# A nanobody against an Anaerobacillus FeS cluster biogenesis protein

The starting design was a 113-residue nanobody that set all three of its CDR loops against an FeS cluster biogenesis domain-containing protein from Anaerobacillus. All structures and outcomes described here are a model's predictions, plausible but never measured.

Target: MEILFTEAAHNYINEYLKCEGALLLFYDTDGCGCAVNGVPVLFITSQKDVEMLEQIKTNGIPIYMYKKHTVFFDDQLNIDYVNGRLKLFSKNQVFVHKMAFKKLENHE

Starting design: DVQLVESGGGLVQPGGSLRLSCAASESLSSIYIVAWYRQGPGEQRELVAVIILKGFRDYADSVKGRFTISRDNAKNMVYLLMSNLRPEDTAVYYCNRNGGNPWGQGTQVTVSS

A model of the two together, with the target as the first chain:
């Protein structure tokens, strides 16, 4: 499995990624009352929170995932920044048009 | 380092319920991700449930609809409410931050008639 950022997405995420920040792509199965399947959410969290998780190959910042979540996606994904939000898609489908982006490091 | 200590296990009949507790030695406000794992006899440790903050959750397919993970930062506690228990839920249950060392002693859950 591989995830590719567009330049726009990479620049946007880097504005929020602090020293030692890490990206977690999480499949939230309890966050949407209208869907039987989960909803992808992108988190910025600490390296310690993700260091034992599956590291996904990217063309930039590493993304971490729970291994069980990788089966819900395709072998190659793209993240783009469109209309002020992140979009997660593959050549076959769009998984989320406006992906939630949560910055856990901002808790002080 | 924050230590996580499991409790609340026991012997229960099939169809029964238990609530497991995960007590943090320090504030949970800086620990955003907590998960429950379990290890049955002769099995590898598996992820059971994960919670990020208070509202983002996922579960193993085998427990979805029967188990609920929650957290109470004021009490420095994470809970696993287990309902409609089955013999295959028998395992040592662990709470952990990132799926790596150190692991606690765990709490034994046994589902048997």
């Amino acid at each position: 499995m591989e995830i590719l950022f567009t330049e726009a997405a990479h620049n946007y995420i880097n504005e929020y990624l602090k020293c030692e920040g890490a990206l977690l792509l999480f499949y939230d199965t309890d966050g949407c009352g209208c869907a039987v399947n989960g909803v992808p959410v992108l988190f910025i969290t600490s390296q310690k929170d993700v260091e034992m998780l599956e590291q996904i190959k990217t063309n930039g910042i590493p993304i971490y995932m729970y291994k069980k979540h990788t089966v819900f996606f395709d072998d190659q994904l793209n993240i783009d920044y469109v209309n002020g939000r992140l979009k997660l898609f593959s050549k076959n489908q769009v998984f989320v048009h406006k992906m939630a982006f949560k910055k856990l490091e901002n808790h002080e | 380092d924050v230590q996580l200590v499991e409790s609340g296990g026991g012997l229960v009949q099939p169809g029964g319920s238990l609530r497991l507790s995960c007590a943090a030695s320090e504030s949970l406000s800086s620990i955003y991700i907590v998960a429950w794992y379990r290890q049955g006899p002769g099995e590898q440790r598996e992820l059971v449930a994960v919670i990020i903050l208070k509202g983002f959750r996922d579960y193993a397919d085998s427990v979805k609809g029967r188990f609920t993970i929650s957290r109470d930062n004021a009490k420095n506690m994470v809970y696993l409410l287990m309902s409609n228990l089955r013999p295959e839920d028998t395992a040592v249950y662990y709470c952990n931050r990132n799926g790596g060392n150190p692991w606690g002693q765990g709490t034994q859950v046994t589902v048997s008639s």

Numbering is sequential along each chain, without an antibody scheme, and every substitution is in the binder. CDR2 lay across the target's strand residues Phe26 and Phe43, with salt bridges to Asp30 and Lys68. CDR1 reached the target's Leu104, and CDR3 met its helical Lys48 and Asp49.

## CDR2 and the target's strands

The first mutant changed glycine 55 to arginine and phenylalanine 56 to tyrosine. The glycine had grazed the target's Asp28, Asp30 and Gly31, while the ring had rested on Phe26, Asp28, Val41, Phe43 and Lys102. This variant was a keeper, predicted to bind better, and became the working design. Tyr56 retained most of that packing and hydrogen-bonded to the target's Lys102, while Arg55 only brushed Asp30. A hydroxyl plausibly suits this polar edge of an aromatic patch, though neither substitution was tested alone.

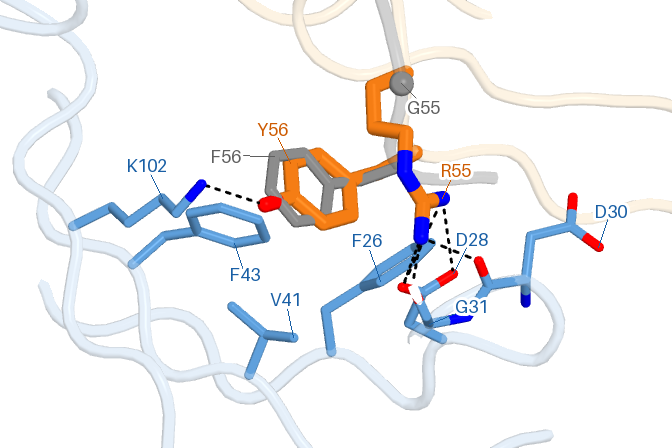
Glycine 55 to arginine and phenylalanine 56 to tyrosine near the target's Phe26, Asp30, Phe43 and Lys102, with old side chains gray, new ones orange and target residues blue. Each close-up shows one of several predicted models, with close polar atoms joined by dashes; the text follows the consensus of the predictions, so the two can differ.

Next came leucine 53 to phenylalanine and arginine 55 to glycine. The leucine had lain against the target's Leu104 and His107, and the arginine near Asp30. Predicted binding was far worse than that of the working design. Neither new residue held a steady contact, and the binder's Arg57 lost its salt bridge to the target's Asp30. The rigid ring may have fitted poorly beside the target's Leu104.

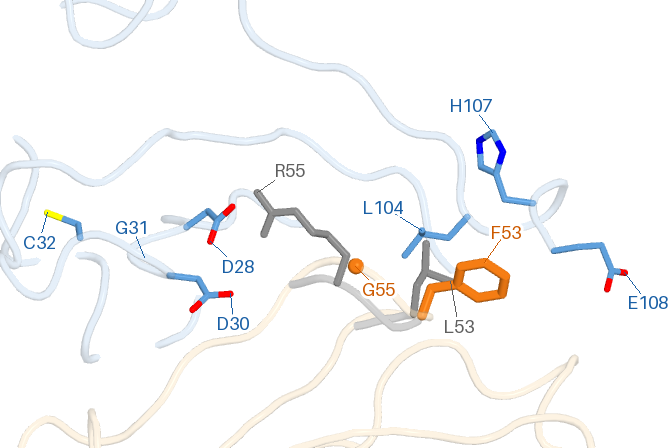
Leucine 53 to phenylalanine and arginine 55 to glycine, with the target's Asp30, Leu104 and His107.

## Contacts from all three loops

The third mutant combined tyrosine 32 to serine, arginine 57 to isoleucine and asparagine 98 to aspartate. On the target, the tyrosine had touched Leu104 and Glu105, the arginine Asp30, and the asparagine Asp49, Leu53 and Tyr66. The combination was likely a setback. Ser32 still reached the target's Leu104, but Ile57 could form no salt bridge, and Asp98 kept only Tyr66. A carboxylate near the target's acidic Asp49 was probably unwelcome.

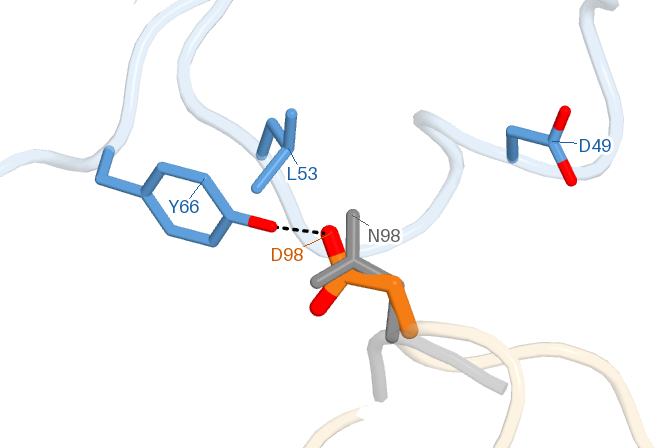
Asparagine 98 to aspartate, with the target's Asp49, Leu53 and Tyr66.

Consider next tyrosine 32 to valine with leucine 53 to isoleucine. Both old residues had rested on the target's Leu104, the tyrosine also on Glu105 and the leucine on His107. The pair was predicted to help binding and was carried forward. Val32 kept the tyrosine's partners, Ile53 made only light contact, and the backbone of binder residues 29 and 31 gained hydrogen bonds to the target's Asn106. Compact side chains may have let CDR1 settle closer.

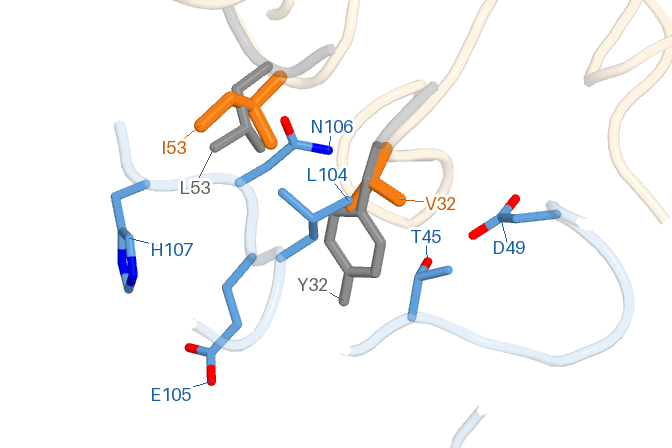
Tyrosine 32 to valine and leucine 53 to isoleucine, with the target's Leu104, Glu105, Asn106 and His107.

## Around the target's Leu104

The fifth mutant took valine 32 to tyrosine and isoleucine 33 to methionine. Both had contacted the target's Leu104, with the valine also meeting Glu105 and the isoleucine Asp49. The modelled hold on the target became far looser. No reliable pose emerged, so crowding by the longer side chains remained a guess.

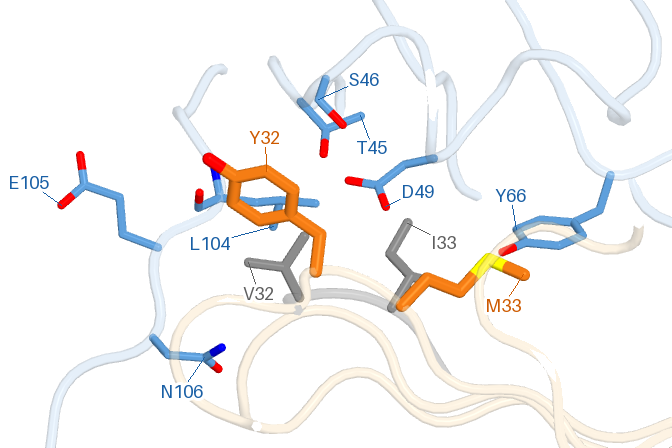
Valine 32 to tyrosine and isoleucine 33 to methionine, overlaid on the earlier pose with the target's Asp49, Leu104 and Glu105.

Isoleucine 31 to valine was then paired with isoleucine 52 to tryptophan. Residue 31 had bonded to the target's Asn106 through its backbone, and residue 52 had nestled against Phe26, Phe43 and Leu104. This variant was dropped, with far weaker predicted binding. The model could not place it confidently; an indole may be too large for that hydrophobic site.

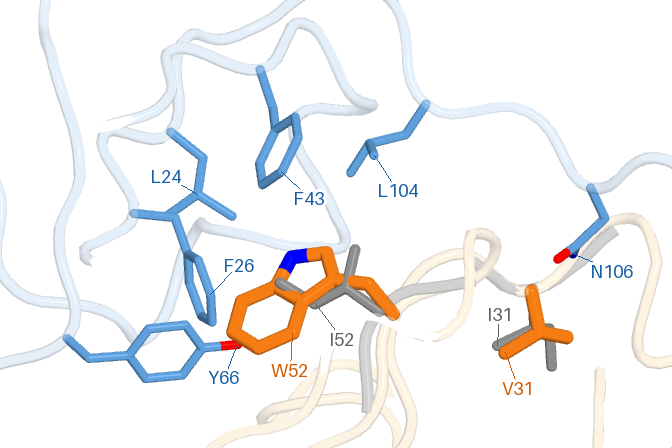
Isoleucine 31 to valine and isoleucine 52 to tryptophan, overlaid on the earlier pose with the target's Phe26, Phe43, Leu104 and Asn106.

Another mutant carried isoleucine 33 to proline and tyrosine 56 to leucine, replacing contacts with the target's Asp49 and Leu104 and with its aromatic patch and Lys102, respectively. Computed binding fell far below that of the working design, and the pose was uncertain. Proline may have distorted the backbone, and leucine offered neither ring nor hydroxyl.

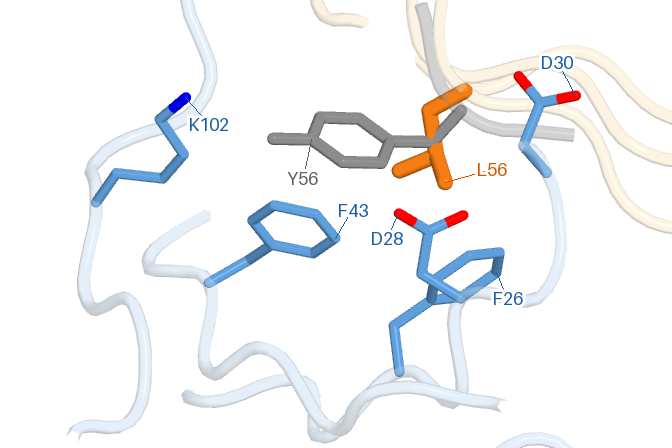
Tyrosine 56 to leucine, overlaid on the earlier pose with the target's Phe26, Phe43 and Lys102.

## The polar edges of the site

The eighth mutant joined valine 32 to tyrosine, tyrosine 56 to phenylalanine and asparagine 98 to glutamine. These residues had engaged the target around Leu104, Lys102 and Tyr66, respectively. The set was likely a large setback. Tyr32 extended its packing to the target's Asn106, but the side-chain hydrogen bonds to Lys102 and Tyr66 disappeared. Those losses may have mattered, although both rings had been tolerated in the starting design.

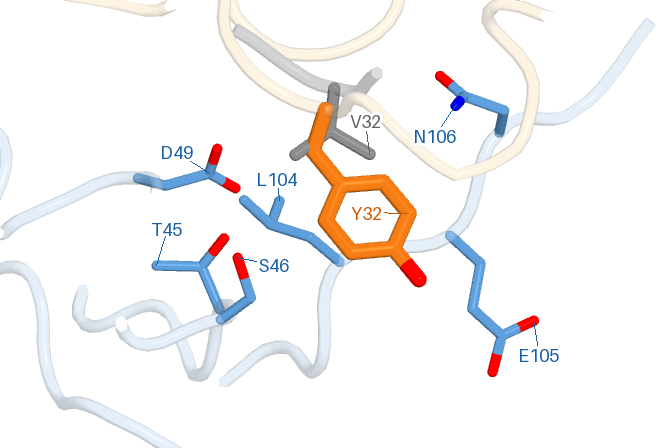
Valine 32 to tyrosine, with the target's Leu104, Glu105 and Asn106.

Now take isoleucine 53 to histidine with arginine 97 to histidine. The isoleucine had skimmed the target's Leu104 to Asn106, and the arginine had lain against Lys48 while pairing with Asp49. The substitutions were predicted to hurt binding greatly, leaving no dependable pose. Histidine, shorter than arginine and mostly neutral, probably could not sustain the salt bridge.

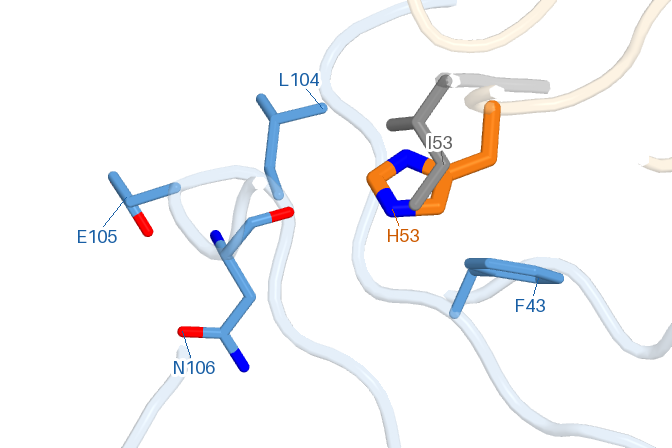
Isoleucine 53 to histidine, with the target's Phe43, Leu104 and Asn106.

Tyrosine 56 to isoleucine came with aspartate 58 to tryptophan. Both had touched the target's Phe26, with the tyrosine bonding to Lys102 and the aspartate to Lys68 and His69. The predicted grip was far looser. The binder shifted, neither new residue found a stable partner, and CDR1 lost contacts with the target's Leu104 to Asn106. This suggested that the original pair helped position the whole nanobody.

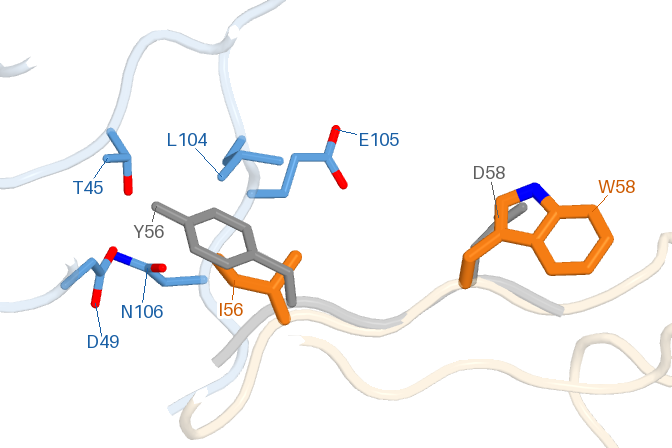
Tyrosine 56 to isoleucine and aspartate 58 to tryptophan, with the old binder laid onto the new pose and the target's Asp49, Leu104 and Asn106 drawn.

## CDR3 and its partner loops

The eleventh mutant combined valine 32 to tyrosine, asparagine 98 to leucine and asparagine 101 to glycine. The valine had met the target's Leu104 and Glu105, Asn98 had hydrogen-bonded to the Asp49 backbone and Tyr66, and Asn101 had no steady partner. It was dropped, with far poorer computed binding. Leu98 kept some packing but lost both bonds, which new contacts with the target's Glu108 apparently did not offset. Tyr32 had now returned in three far worse mutants, though never alone.

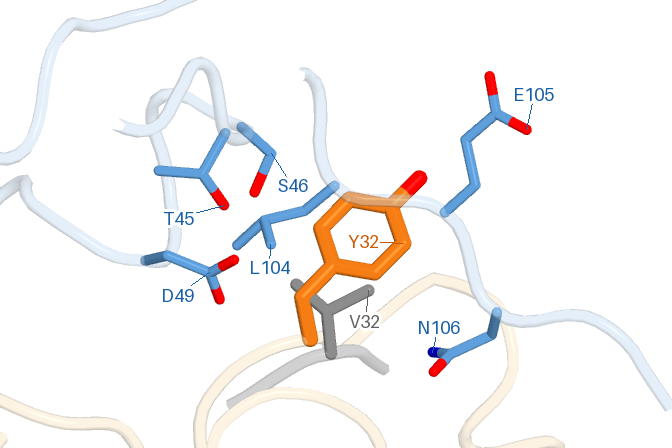
Valine 32 to tyrosine, beside the target's Asp49, Leu104 and Asn106.

Isoleucine 52 to leucine and asparagine 98 to tyrosine altered the residues facing the target's Phe26, Phe43 and Leu104 and its Asp49, Leu53 and Tyr66, respectively. Expected binding was far worse than the working design's. Without a trustworthy pose, the cause could have been altered branching at 52, added bulk at 98, or both.

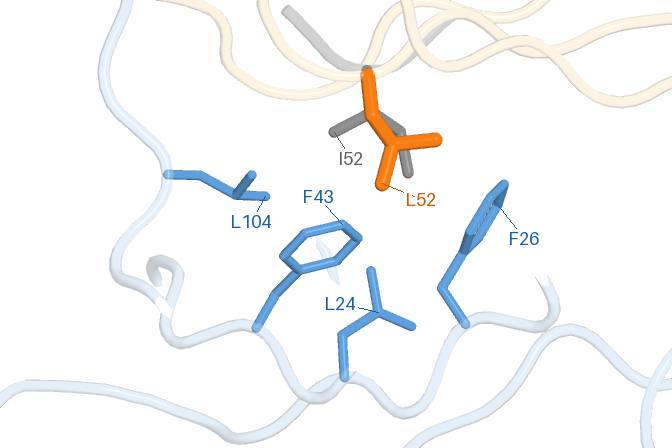
Isoleucine 52 to leucine, overlaid on the earlier pose with the target's Phe26, Phe43 and Leu104.

Next were serine 29 to histidine, isoleucine 31 to leucine and glycine 100 to leucine. The first two had made backbone hydrogen bonds to the target's Asn106, and the glycine had just reached Met52. The trio was likely an improvement and entered the working design. Both bonds survived, His29 leaned on the target's Glu108, and Leu100 lay against Lys48 and Glu51. The gain plausibly came from extending the rim, since even charged side chains offer carbon stems for packing.

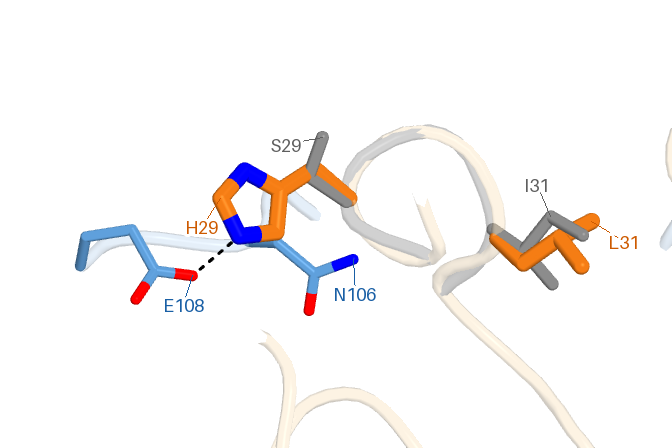
Serine 29 to histidine and isoleucine 31 to leucine, with the target's Asn106 and Glu108.

## The rim and the aromatic patch

Turn to histidine 29 to leucine, tyrosine 59 to arginine and leucine 100 to phenylalanine. On the target, the histidine had contacted Asn106 and Glu108, the tyrosine Lys68, and the leucine Lys48 and Glu51. Together the substitutions greatly harmed predicted binding. The placement was unreliable, so repulsion between Arg59 and the target's Lys68 was only one possibility.

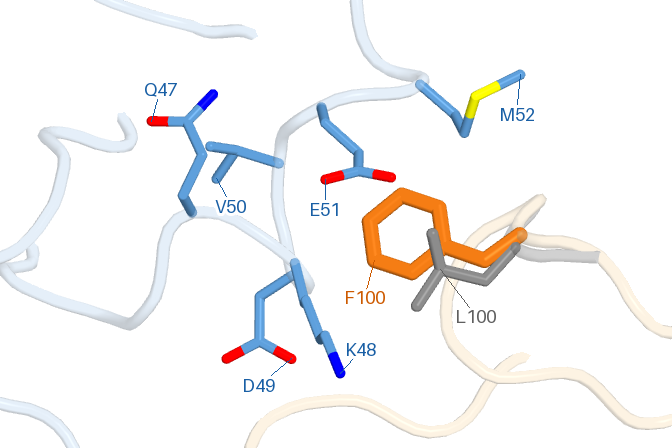
Leucine 100 to phenylalanine, overlaid on the earlier pose with the target's Lys48, Glu51 and Met52.

Lysine 54 to isoleucine accompanied tyrosine 56 to valine. The lysine had no lasting contact, whereas the tyrosine had covered the target's Phe26 and Phe43 and bonded to Lys102. The computed hold was far looser, with no settled pose. Valine was probably too small to cover the patch.

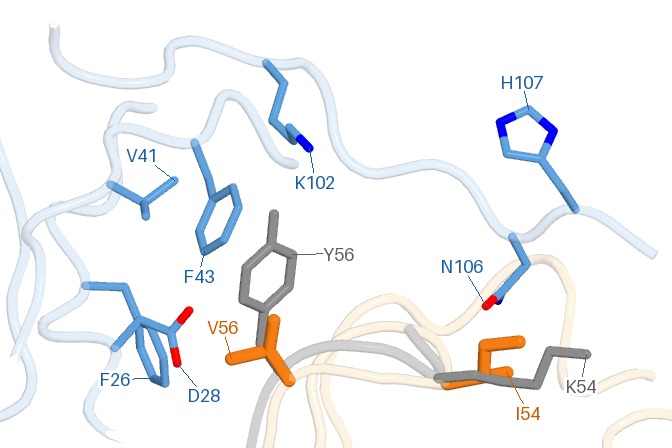
Lysine 54 to isoleucine and tyrosine 56 to valine, overlaid on the earlier pose with the target's Phe26, Phe43 and Lys102.

The sixteenth mutant carried leucine 31 to glutamine, tyrosine 56 to lysine and arginine 97 to leucine. Their target partners had included Asn106, the aromatic patch with Lys102, and Ser46 with Asp49, respectively. It was dropped, predicted to bind far worse. No convincing pose formed, perhaps because Leu97 removed a salt bridge while Lys56 brought positive charge near the target's Lys102.

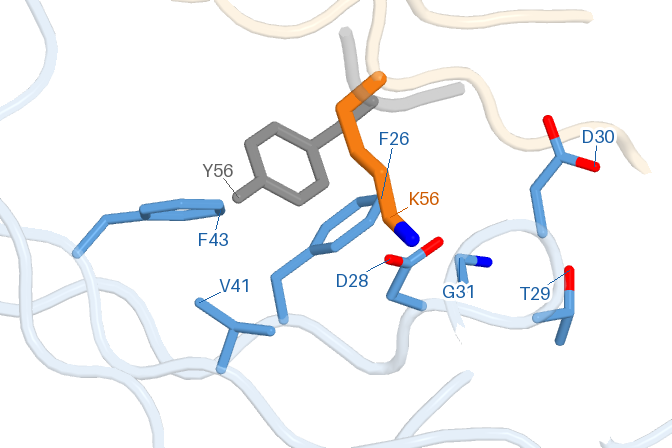
Tyrosine 56 to lysine, overlaid on the earlier pose with the target's Phe26, Asp28 and Phe43.

Leucine 31 to histidine and leucine 100 to serine replaced a backbone partner of the target's Asn106 and a side chain resting on Lys48 and Glu51. Modelled binding was far below the working design's, and the pose was doubtful. Glycine had been tolerated at 100, so lost packing alone did not readily explain the drop.

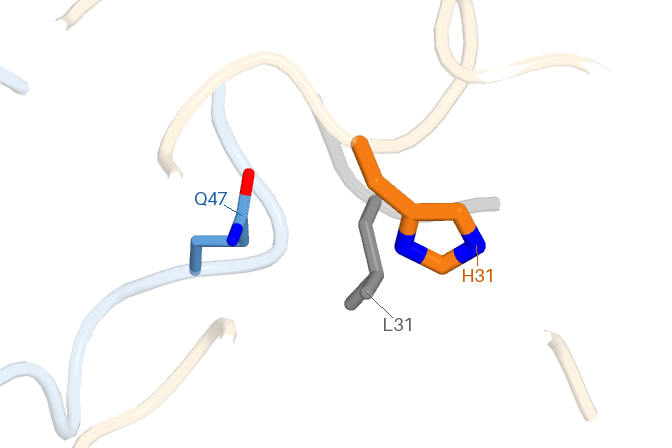
Leucine 31 to histidine, with the target's Gln47.

## What this target wants from a binder

The best design was the thirteenth mutant, which had a confident modelled interface and far better predicted binding than the start. It carried the substituted residues His29, Leu31, Val32, Ile53, Arg55, Tyr56 and Leu100.

Final design: DVQLVESGGGLVQPGGSLRLSCAASESLHSLVIVAWYRQGPGEQRELVAVIIIKRYRDYADSVKGRFTISRDNAKNMVYLLMSNLRPEDTAVYYCNRNGLNPWGQGTQVTVSS

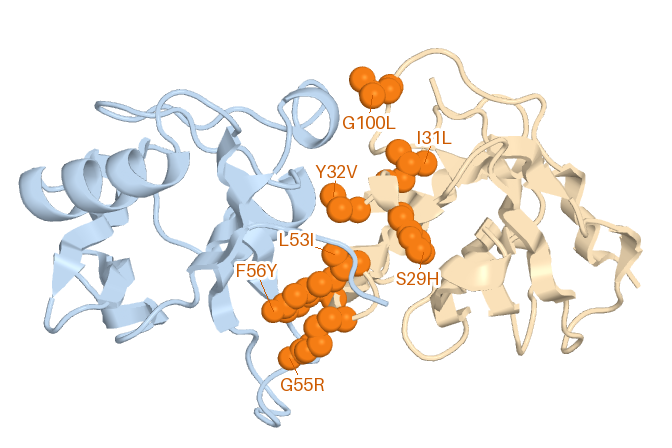
The final complex, with the target pale blue, the binder pale orange and side chains that differ from the start as orange spheres.

Because substitutions always came in groups, preferences at single positions remained inferences. At the center, the predictions favored binder Ile52 and Tyr56 over the target's Phe26 and Phe43, with the tyrosine bonding to Lys102. They favored compact branched side chains at 32, 33 and 53 around the target's Leu104, and a CDR1 backbone within reach of Asn106.

At the edges, they favored matched polar partners: binder Asp58 for the target's Lys68 and His69, Arg97 for Asp49, and Asn98 for Tyr66 and the Asp49 backbone. Binder His29 and Leu100 added packing at the rim. The predictions argued against bulky rings at 32, 52 and 53, nonaromatic residues at 56, and giving up the charges or hydrogen bonds at 58, 97 and 98.